A helix-borne tryptophan, grouped with phenylalanines and leucines, marked the site on the target, a YqcC family protein from Cellvibrionales. The binder was an antibody Fv. Every structure and every effect on binding here was computed, and none was measured.

Target: MTDKHIAVANVLIDIEAALRELQLWETQPPPPEALASTQPFALDTLSFTQWLQFLFLPRMQQMVHQQAELPANCQIASLAEEYFRAQAVSGEALIIQLRRIDTLLNG

Starting Fv: VH: QVQLVQSGAEVKKPGASVKVSCKAFGYTFTYHDMHWVRQAPGQGLEWVGWINAFNGNTKYAQKFQGRVTMTRDTSISTAYMELSRLRSDDTAVYYCARNVQRFLLRWLDVWGQGTMVTVSS VL: DIQMTQSPSSVSASVGDRVTIACRASQDISIYLNWYQQRPGKAPQLLIYAASNLYSGVPSRFSGSGSGTDFTLTINSLQPEDFATYYCQQSYDALYTFGGGTKLEIK

A model of the two together, with the target as the first chain:
Amino acid sequence: MTDKHIAVANVLIDIEAALRELQLWETQPPPPEALASTQPFALDTLSFTQWLQFLFLPRMQQMVHQQAELPANCQIASLAEEYFRAQAVSGEALIIQLRRIDTLLNG
Amino acid sequence: QVQLVQSGAEVKKPGASVKVSCKAFGYTFTYHDMHWVRQAPGQGLEWVGWINAFNGNTKYAQKFQGRVTMTRDTSISTAYMELSRLRSDDTAVYYCARNVQRFLLRWLDVWGQGTMVTVSS
Amino acid sequence: DIQMTQSPSSVSASVGDRVTIACRASQDISIYLNWYQQRPGKAPQLLIYAASNLYSGVPSRFSGSGSGTDFTLTINSLQPEDFATYYCQQSYDALYTFGGGTKLEIK
């Protein structure tokens, strides 16, 4: 496991912790048809935080476990900033972690 | 079928409080924020606020801050809006409406039938 | 708060006419604008989301356009059931706001 894969693995843990701290970690998954969306980000079926929890995190965890080539050109933090502008709570705990993973994946 | 059913009409005196209920059917209650919107007779729509049905967090329009409280009971899929220190200009139909979030997009897709609240001396 | 200004406040039209309703935001709201129809004595109903997307079951004679601060709702070939009040509403931030409404009356 490379230093980059280890660093990414640690940030994925912190992303889950931030979702839990913000009370945005859901215990019931979306319906299977919502998870099977072929649209980018499942934008027709999932909220941003559902996409993050149920699609992004599992895919990244799988890539780290398999030592697969990690994606590049991620700008997930800017999406989170846009999402939380419209929410009742600050998303800073999560946005910090998403900036970390964007930096790791872009560098 | 997705449906929101609200409590019945209320007549109140100035200074009293009113609590309107909104029971949800046909969807996972905790997955959708609940919004409240009112409409005075002959007037436009006025947004009051919303509650996150999962965690109970709320956001209120500034003019209602300090007078409105939104709550929910997830065990019976019901949202509540309580408005205190009622005035005659609080006379309106109060709607609950389900918020849908699709990635970053949001809208109010299903509305309750409305609850008339009349405030008169 | 983001102020939403609709014009005109009312319009008289005949069946078969084309009607355009304007909505202006007090600041750039990107595409985060929705349109609702309210028939007399009924709850509002969603017509258009994200400026230009027709909600499920809405007739194709309805269309929406615009971004930033200026938005329009267009009804082509007006039908009797279209005589109602129309509201725009921004979903850009956590505080939703509605326009003042446009009442569409039969001529």
């Amino acid at each position: 496991m490379t230093d980059k894969h280890i660093a990414v693995a640690n940030v994925l843990i912190d992303i889950e912790a931030a979702l839990r701290e913000l009370q945005l970690w859901e215990t019931q998954p979306p319906p299977p048809e919502a998870l099977a969306s072929t649209q980018p980000f499942a934008l027709d079926t999932l909220s941003f935080t559902q996409w993050l929890q149920f699609l992004f995190l599992p895919r990244m965890q799988q890539m780290v476990h398999q030592q697969a080539e990690l994606p590049a050109n991620c700008q997930i933090a800017s999406l989170a900033e846009e999402y939380f502008r419209a929410q009742a709570v600050s998303g800073e705990a999560l946005i910090i972690q998403l900036r970390r993973i964007d930096t790791l994946l872009n560098g | 079928q997705v449906q929101l059913v609200q409590s019945g009409a209320e007549v109140k005196k100035p200074g009293a409080s009113v609590k309107v209920s909104c029971k949800a059917f046909g969807y996972t209650f905790t997955y959708h924020d609940m919004h409240w919107v009112r409409q005075a007779p002959g007037q436009g729509l006025e947004w009051v606020g919303w509650i996150n049905a999962f965690n109970g967090n709320t956001k209120y329009a500034q003019k209602f801050q300090g007078r409105v409280t939104m709550t929910r009971d997830t065990s019976i899929s019901t949202a509540y809006m309580e408005l205190s220190r009622l005035r005659s200009d609080d006379t309106a139909v109060y709607y609950c409406a389900r918020n849908v979030q699709r990635f970053l997009l949001r809208w109010l897709d299903v509305w309750g039938q409305g609850t008339m609240v009349t405030v008169s001396s | 708060d983001i102020q939403m200004t609709q014009s005109p406040s009312s319009v008289s039209a005949s069946v078969g006419d084309r009607v355009t309703i304007a909505c202006r935001a007090s600041q750039d709201i990107s595409i985060y604008l929705n349109w609702y129809q309210q028939r007399p004595g009924k709850a509002p109903q969603l017509l258009i989301y994200a400026a230009s997307n027709l909600y499920s079951g809405v007739p194709s004679r309805f269309s929406g356009s615009g971004s930033g601060t200026d938005f329009t709702l267009t009804i082509n070939s007006l039908q009797p059931e279209d005589f109602a009040t129309y509201y725009c509403q921004q979903s850009y931030d956590a505080l939703y706001t509605f326009g003042g409404g446009t009442k569409l009356e039969i001529k």

Numbering runs sequentially along each chain, without an antibody scheme. Binder residues are marked VH or VL, and unmarked residues are the target's. Each mutant was built on and compared with the template, the best design up to that point.

## VH K59W/F103I

VH K59 lay against A88. VH F103, in CDR-H3, nestled among F41, L43, F48, W51 and L79, making main-chain hydrogen bonds with L46 and F48. According to the prediction, the pair made the Fv far worse at holding the target. The mutant could not be placed reliably. Isoleucine may have underfilled the hydrophobic pocket, though the new tryptophan could also have interfered.

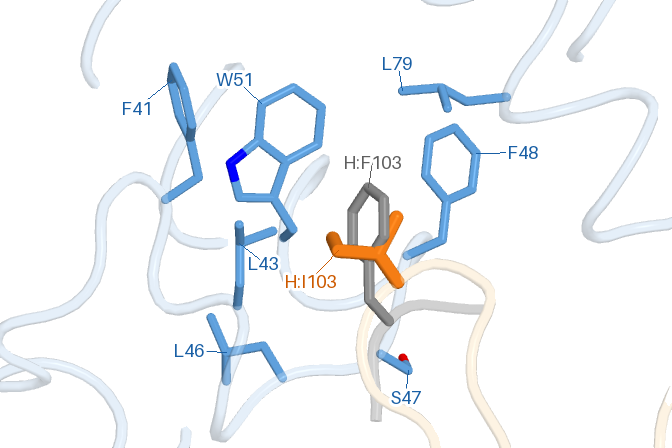
VH F103I, with the old side chain gray, the new one orange, and target residues including F41, F48 and W51 blue. These views use one predicted model apiece and draw its polar contacts as dashes; a bond that most other predictions lack is treated as absent in the text.

## VH R102T/VL Y92Q

VH R102 hydrogen-bonded to the D44 backbone and touched D44 and T45, while VL Y92 held R85 through packing and a main-chain hydrogen bond. What these mutations did to predicted binding was weaken it severely. No dependable pose emerged. Threonine was perhaps too short to reach D44.

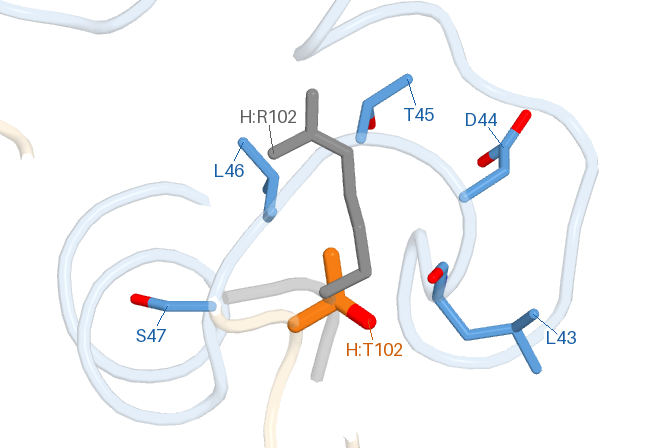
VH R102T laid onto the template's pose, beside D44 and T45.

## VH F103W/L104M

VH F103 occupied the pocket, and VH L104 lay beside it against F48, E82 and Y83. The calculation flagged a possible large affinity loss and left the binding mode unresolved. Tryptophan may have been too bulky, suggesting that shape mattered as well as hydrophobicity, but the methionine's share was unknown.

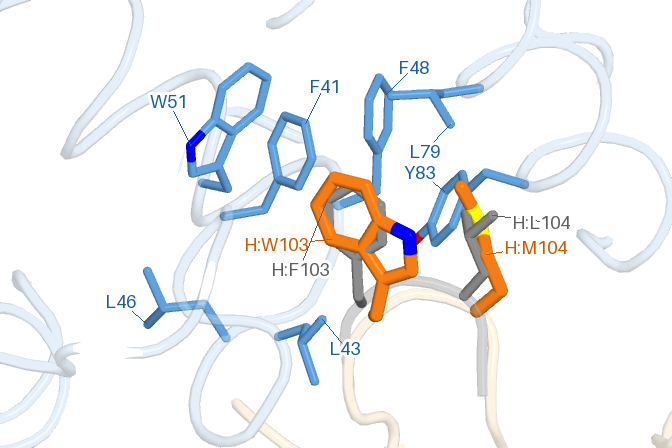
VH F103W/L104M with F41, F48, W51, L79 and Y83.

## VH N57L/VL Y92S

VH N57, in CDR-H2, rested on V89, and VL Y92 on R85. Per the model, the pair probably lowered affinity. Leucine only grazed A88 and V89, serine scarcely reached R85 and A86, and VH N55 lost its hydrogen bond to the Q23 backbone. Looser packing at either position could have been responsible.

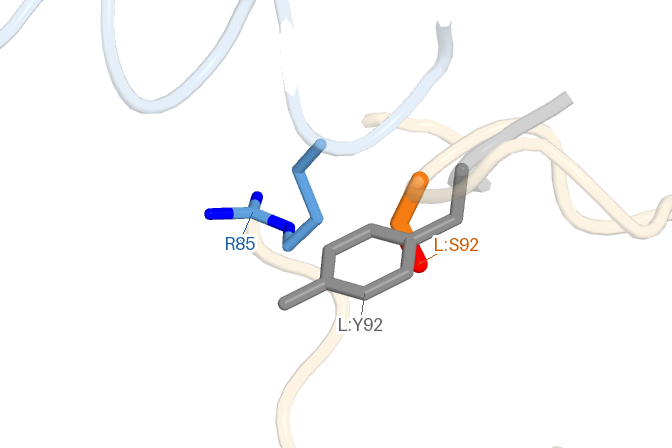
VL Y92S beside R85.

## VH T58A/VL S91R

Both residues were peripheral, VH T58 brushing A88 and VL S91 brushing A86. The prediction had this mutant holding the target less well. Alanine made no lasting contact, arginine still only skimmed A86, and the VH N55 bond to Q23 again disappeared, hinting at an indirect disturbance of the loops.

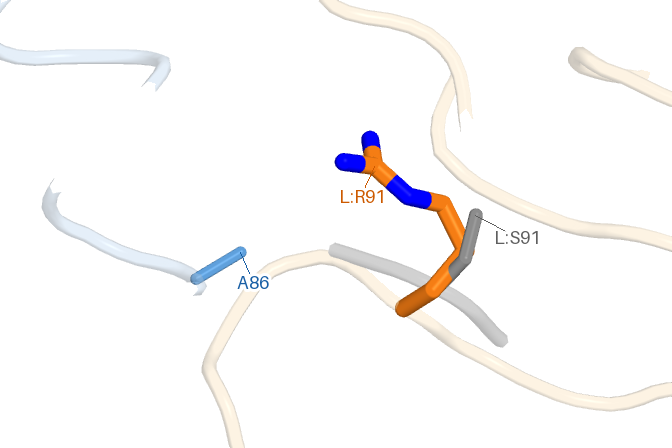
VL S91R beside A86.

## VH N52S/N55G

In CDR-H2, VH N52 had no consistent target contact, whereas VH N55 touched Q23 and bonded to its backbone. The computed effect was much stronger binding, and this mutant became the template. Glycine nearly let go of Q23, but VH F54 settled on L24 and VH Q101 gained a hydrogen bond to Q87, which VL A94 no longer touched. Smaller residues, with glycine's backbone freedom, may have let the loop seat better.

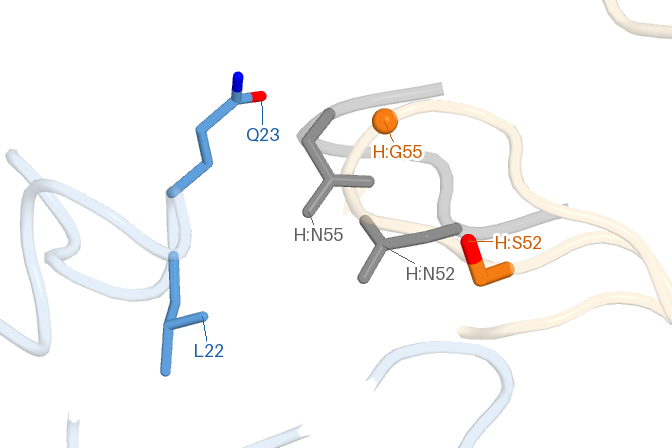
VH N52S/N55G near L22 and Q23.

## VH Y31F/VL Y32L

In this template VH Y31 only grazed E26 and Q28, while VL Y32 hydrogen-bonded to E82. The pair was flagged for a possible steep fall in affinity, with no trustworthy pose. Leucine cannot hydrogen-bond through its side chain, which made the VL mutation the likelier cause.

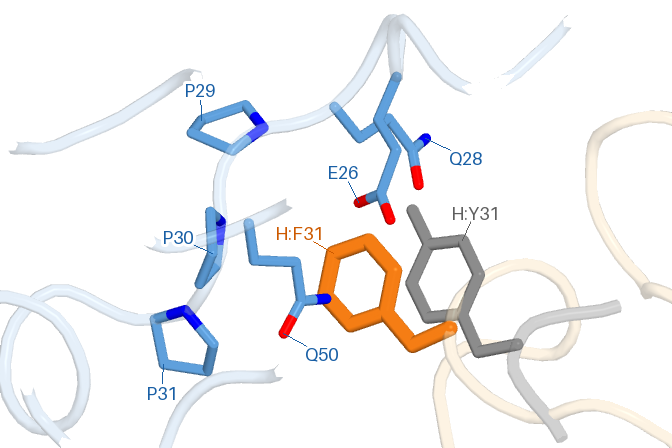
VH Y31F near E26, Q28 and P29.

## VH Q101Y/VL Y92Q

VH Q101 lay against S47 and Y83 and bonded to Q87, and VL Y92 leaned on R85. In the model, affinity probably dropped. The new tyrosine kept those VH contacts, but the new glutamine retained only the main-chain bond to R85. Although VL A94 gained a backbone bond to R85, VH F54 left E26, and VH R106 lost its bond to A86 and approached R85. Lost packing and repulsion between those arginines plausibly contributed.

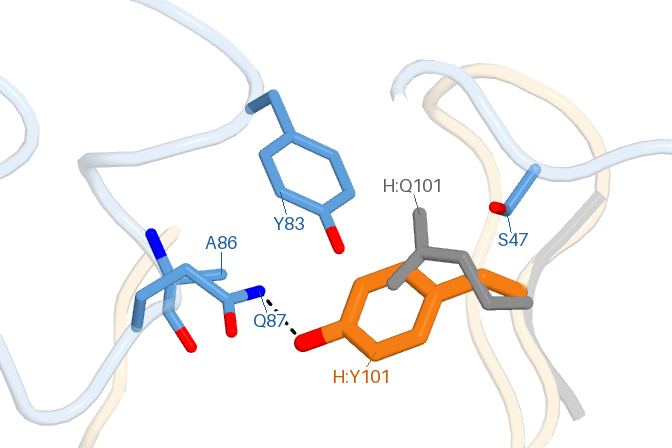
VH Q101Y with S47, Y83 and Q87.

## VH Q101L/VL A94Y

VH Q101 supplied the bond to Q87, and VL A94, in CDR-L3, sat against A86. The mutant was predicted to grip the target far less well and found no convincing placement. Leucine removed a polar partner for Q87, and tyrosine may have crowded a space suited to alanine.

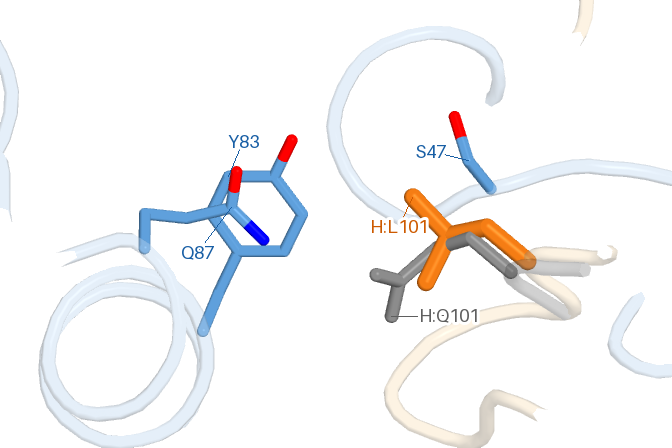
VH Q101L with S47, Y83 and Q87.

## VH L104R/VL Y92M

VH L104 contacted F48, L79, E82 and Y83, while VL Y92 lay along R85. What the pair did in the calculation was weaken binding greatly, leaving the pose uncertain. Burying a charge at the pocket's rim was probably costly despite nearby E82, and losing the tyrosine may have added to it.

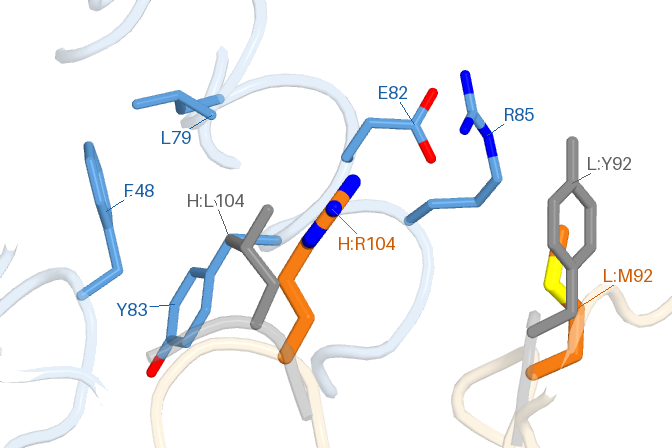
VH L104R/VL Y92M with F48, L79, E82, Y83 and R85.

## VH W50F/N57R

VH W50 covered Q87 and A88, and VH N57 touched V89. The flag here was a possible affinity gain, and both mutations joined the template. Phenylalanine kept only A88, while arginine kept V89 and added a hydrogen bond to the L22 backbone. Its long reach to a carbonyl was a plausible benefit, though neither mutation was tested alone.

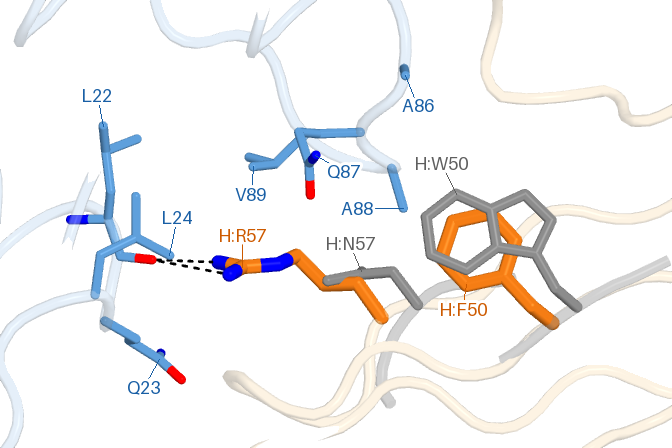
VH W50F/N57R with L22, Q87, A88 and V89.

## VH R102N/VL A94E

VH R102 bonded to the D44 backbone and lay on T45, and VL A94 touched A86. Per the model, affinity probably fell sharply, and no reliable complex formed. Like threonine, asparagine lacked arginine's length and charge beside an acidic loop, although glutamate may also have fitted poorly against A86.

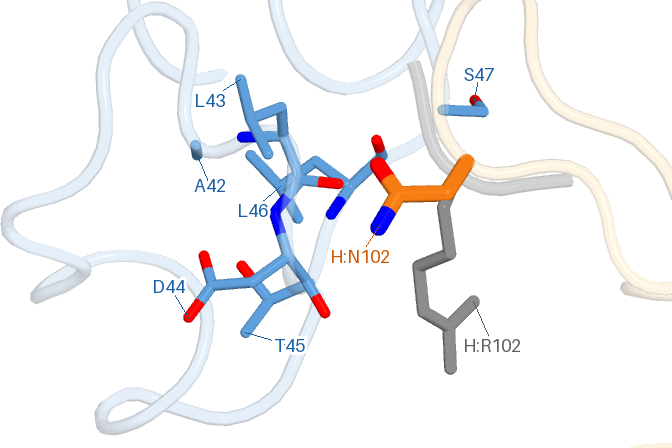
VH R102N laid onto the template's pose, beside D44 and T45.

## VH D33S/R57M

VH D33 brushed Q87, while VH R57 spanned L22 and V89. According to the prediction, the Fv became worse at holding the target. Serine had no stable contact, methionine merely grazed A88, and VH F54 slipped off L24. As with leucine earlier, a nonpolar side chain seemed ill suited to VH position 57.

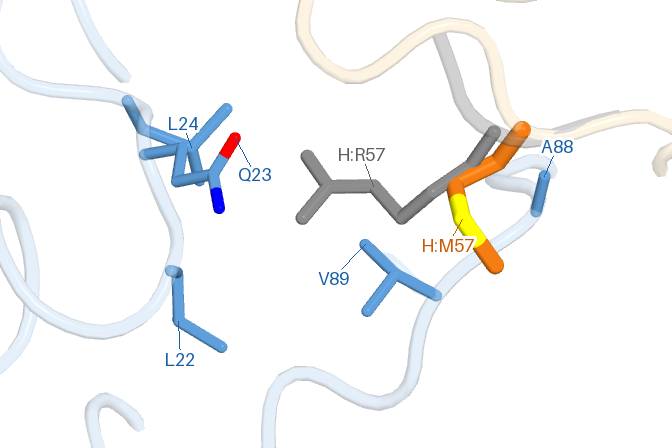
VH R57M with L22, L24, A88 and V89.

## VL S91R/Y92R

VL S91 skimmed A86, and VL Y92 rested on R85. The modelled effect was to weaken binding. VL R91 still hardly met A86, while VL R92 formed a salt bridge with E82 but lay against the like-charged R85. VL Y32 lost its bond to E82 and VH R106 left A86, so these costs apparently outweighed the new ion pair.

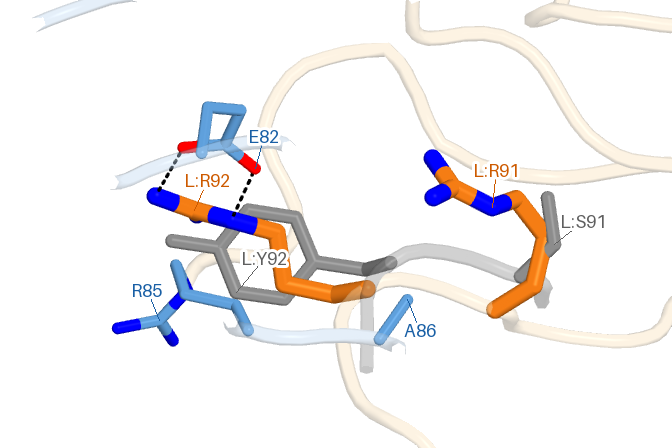
VL S91R/Y92R with E82, R85 and A86.

## VH Y31S/M34I

In CDR-H1, VH Y31 now lay on E26 and bonded to the Q28 backbone, while VH M34 had no persistent target contact. The pair was flagged as a possible gain in affinity and was carried into the template. Neither new residue engaged the target consistently, so the contacts did not explain the result.

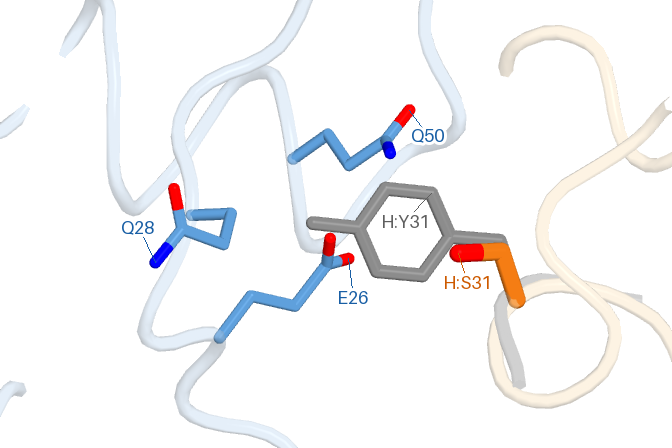
VH Y31S near E26, Q28 and Q50.

## VH L104T/VL D93N

VH L104 touched F48, L79, E82 and Y83, and VL D93 grazed R85 and A86. In the model, affinity was probably about unchanged, and the template stood. Threonine kept only E82 and Y83, and VL Y32 lost its packing on E82. New hydrogen bonds, from VH R106 to the E82 backbone and between the VL A94 and R85 backbones, may have compensated.

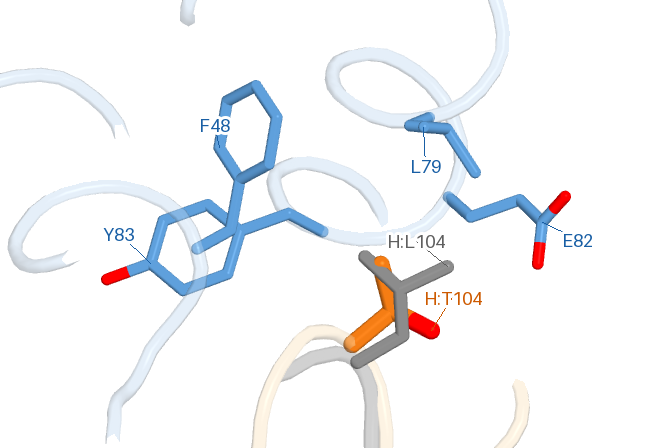
VH L104T with F48, L79, E82 and Y83.

## What the target wanted

The best design carried VH Y31S/M34I/W50F/N52S/N55G/N57R with VL unchanged. Its interface was modelled with confidence, and its predicted binding was far better than that of the starting Fv.

Final Fv: VH: QVQLVQSGAEVKKPGASVKVSCKAFGYTFTSHDIHWVRQAPGQGLEWVGFISAFGGRTKYAQKFQGRVTMTRDTSISTAYMELSRLRSDDTAVYYCARNVQRFLLRWLDVWGQGTMVTVSS VL: DIQMTQSPSSVSASVGDRVTIACRASQDISIYLNWYQQRPGKAPQLLIYAASNLYSGVPSRFSGSGSGTDFTLTINSLQPEDFATYYCQQSYDALYTFGGGTKLEIK

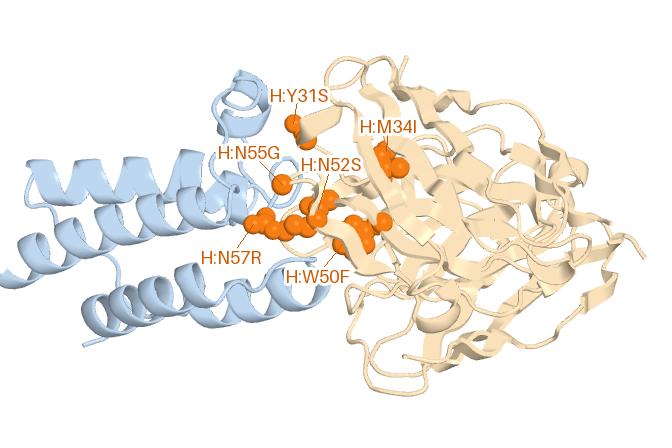
The final complex, with the target pale blue, the binder pale orange and side chains differing from the start as orange spheres.

Because mutations came in pairs, each positional preference remained an inference. The predictions favored a CDR-H3 anchor, with VH F103 in the W51 pocket, VH R102 reaching the D44 backbone, VH Q101 bonding to Q87, and a modest, uncharged residue such as leucine or threonine at VH 104. Alongside it they favored tyrosines at VL 32 and VL 92 for E82 and R85, and small residues at VL 91 and VL 94. In CDR-H2 they preferred small residues at VH 52 and VH 55, phenylalanine at VH 50, and a long hydrogen-bond donor at VH 57. VH 31 needed no aromatic ring.

The predictions disfavored designs that resized the pocket phenylalanine, put a charge at VH 104, shortened VH R102, made VH 57 nonpolar, or crowded R85 and A86 with added bulk or positive charge.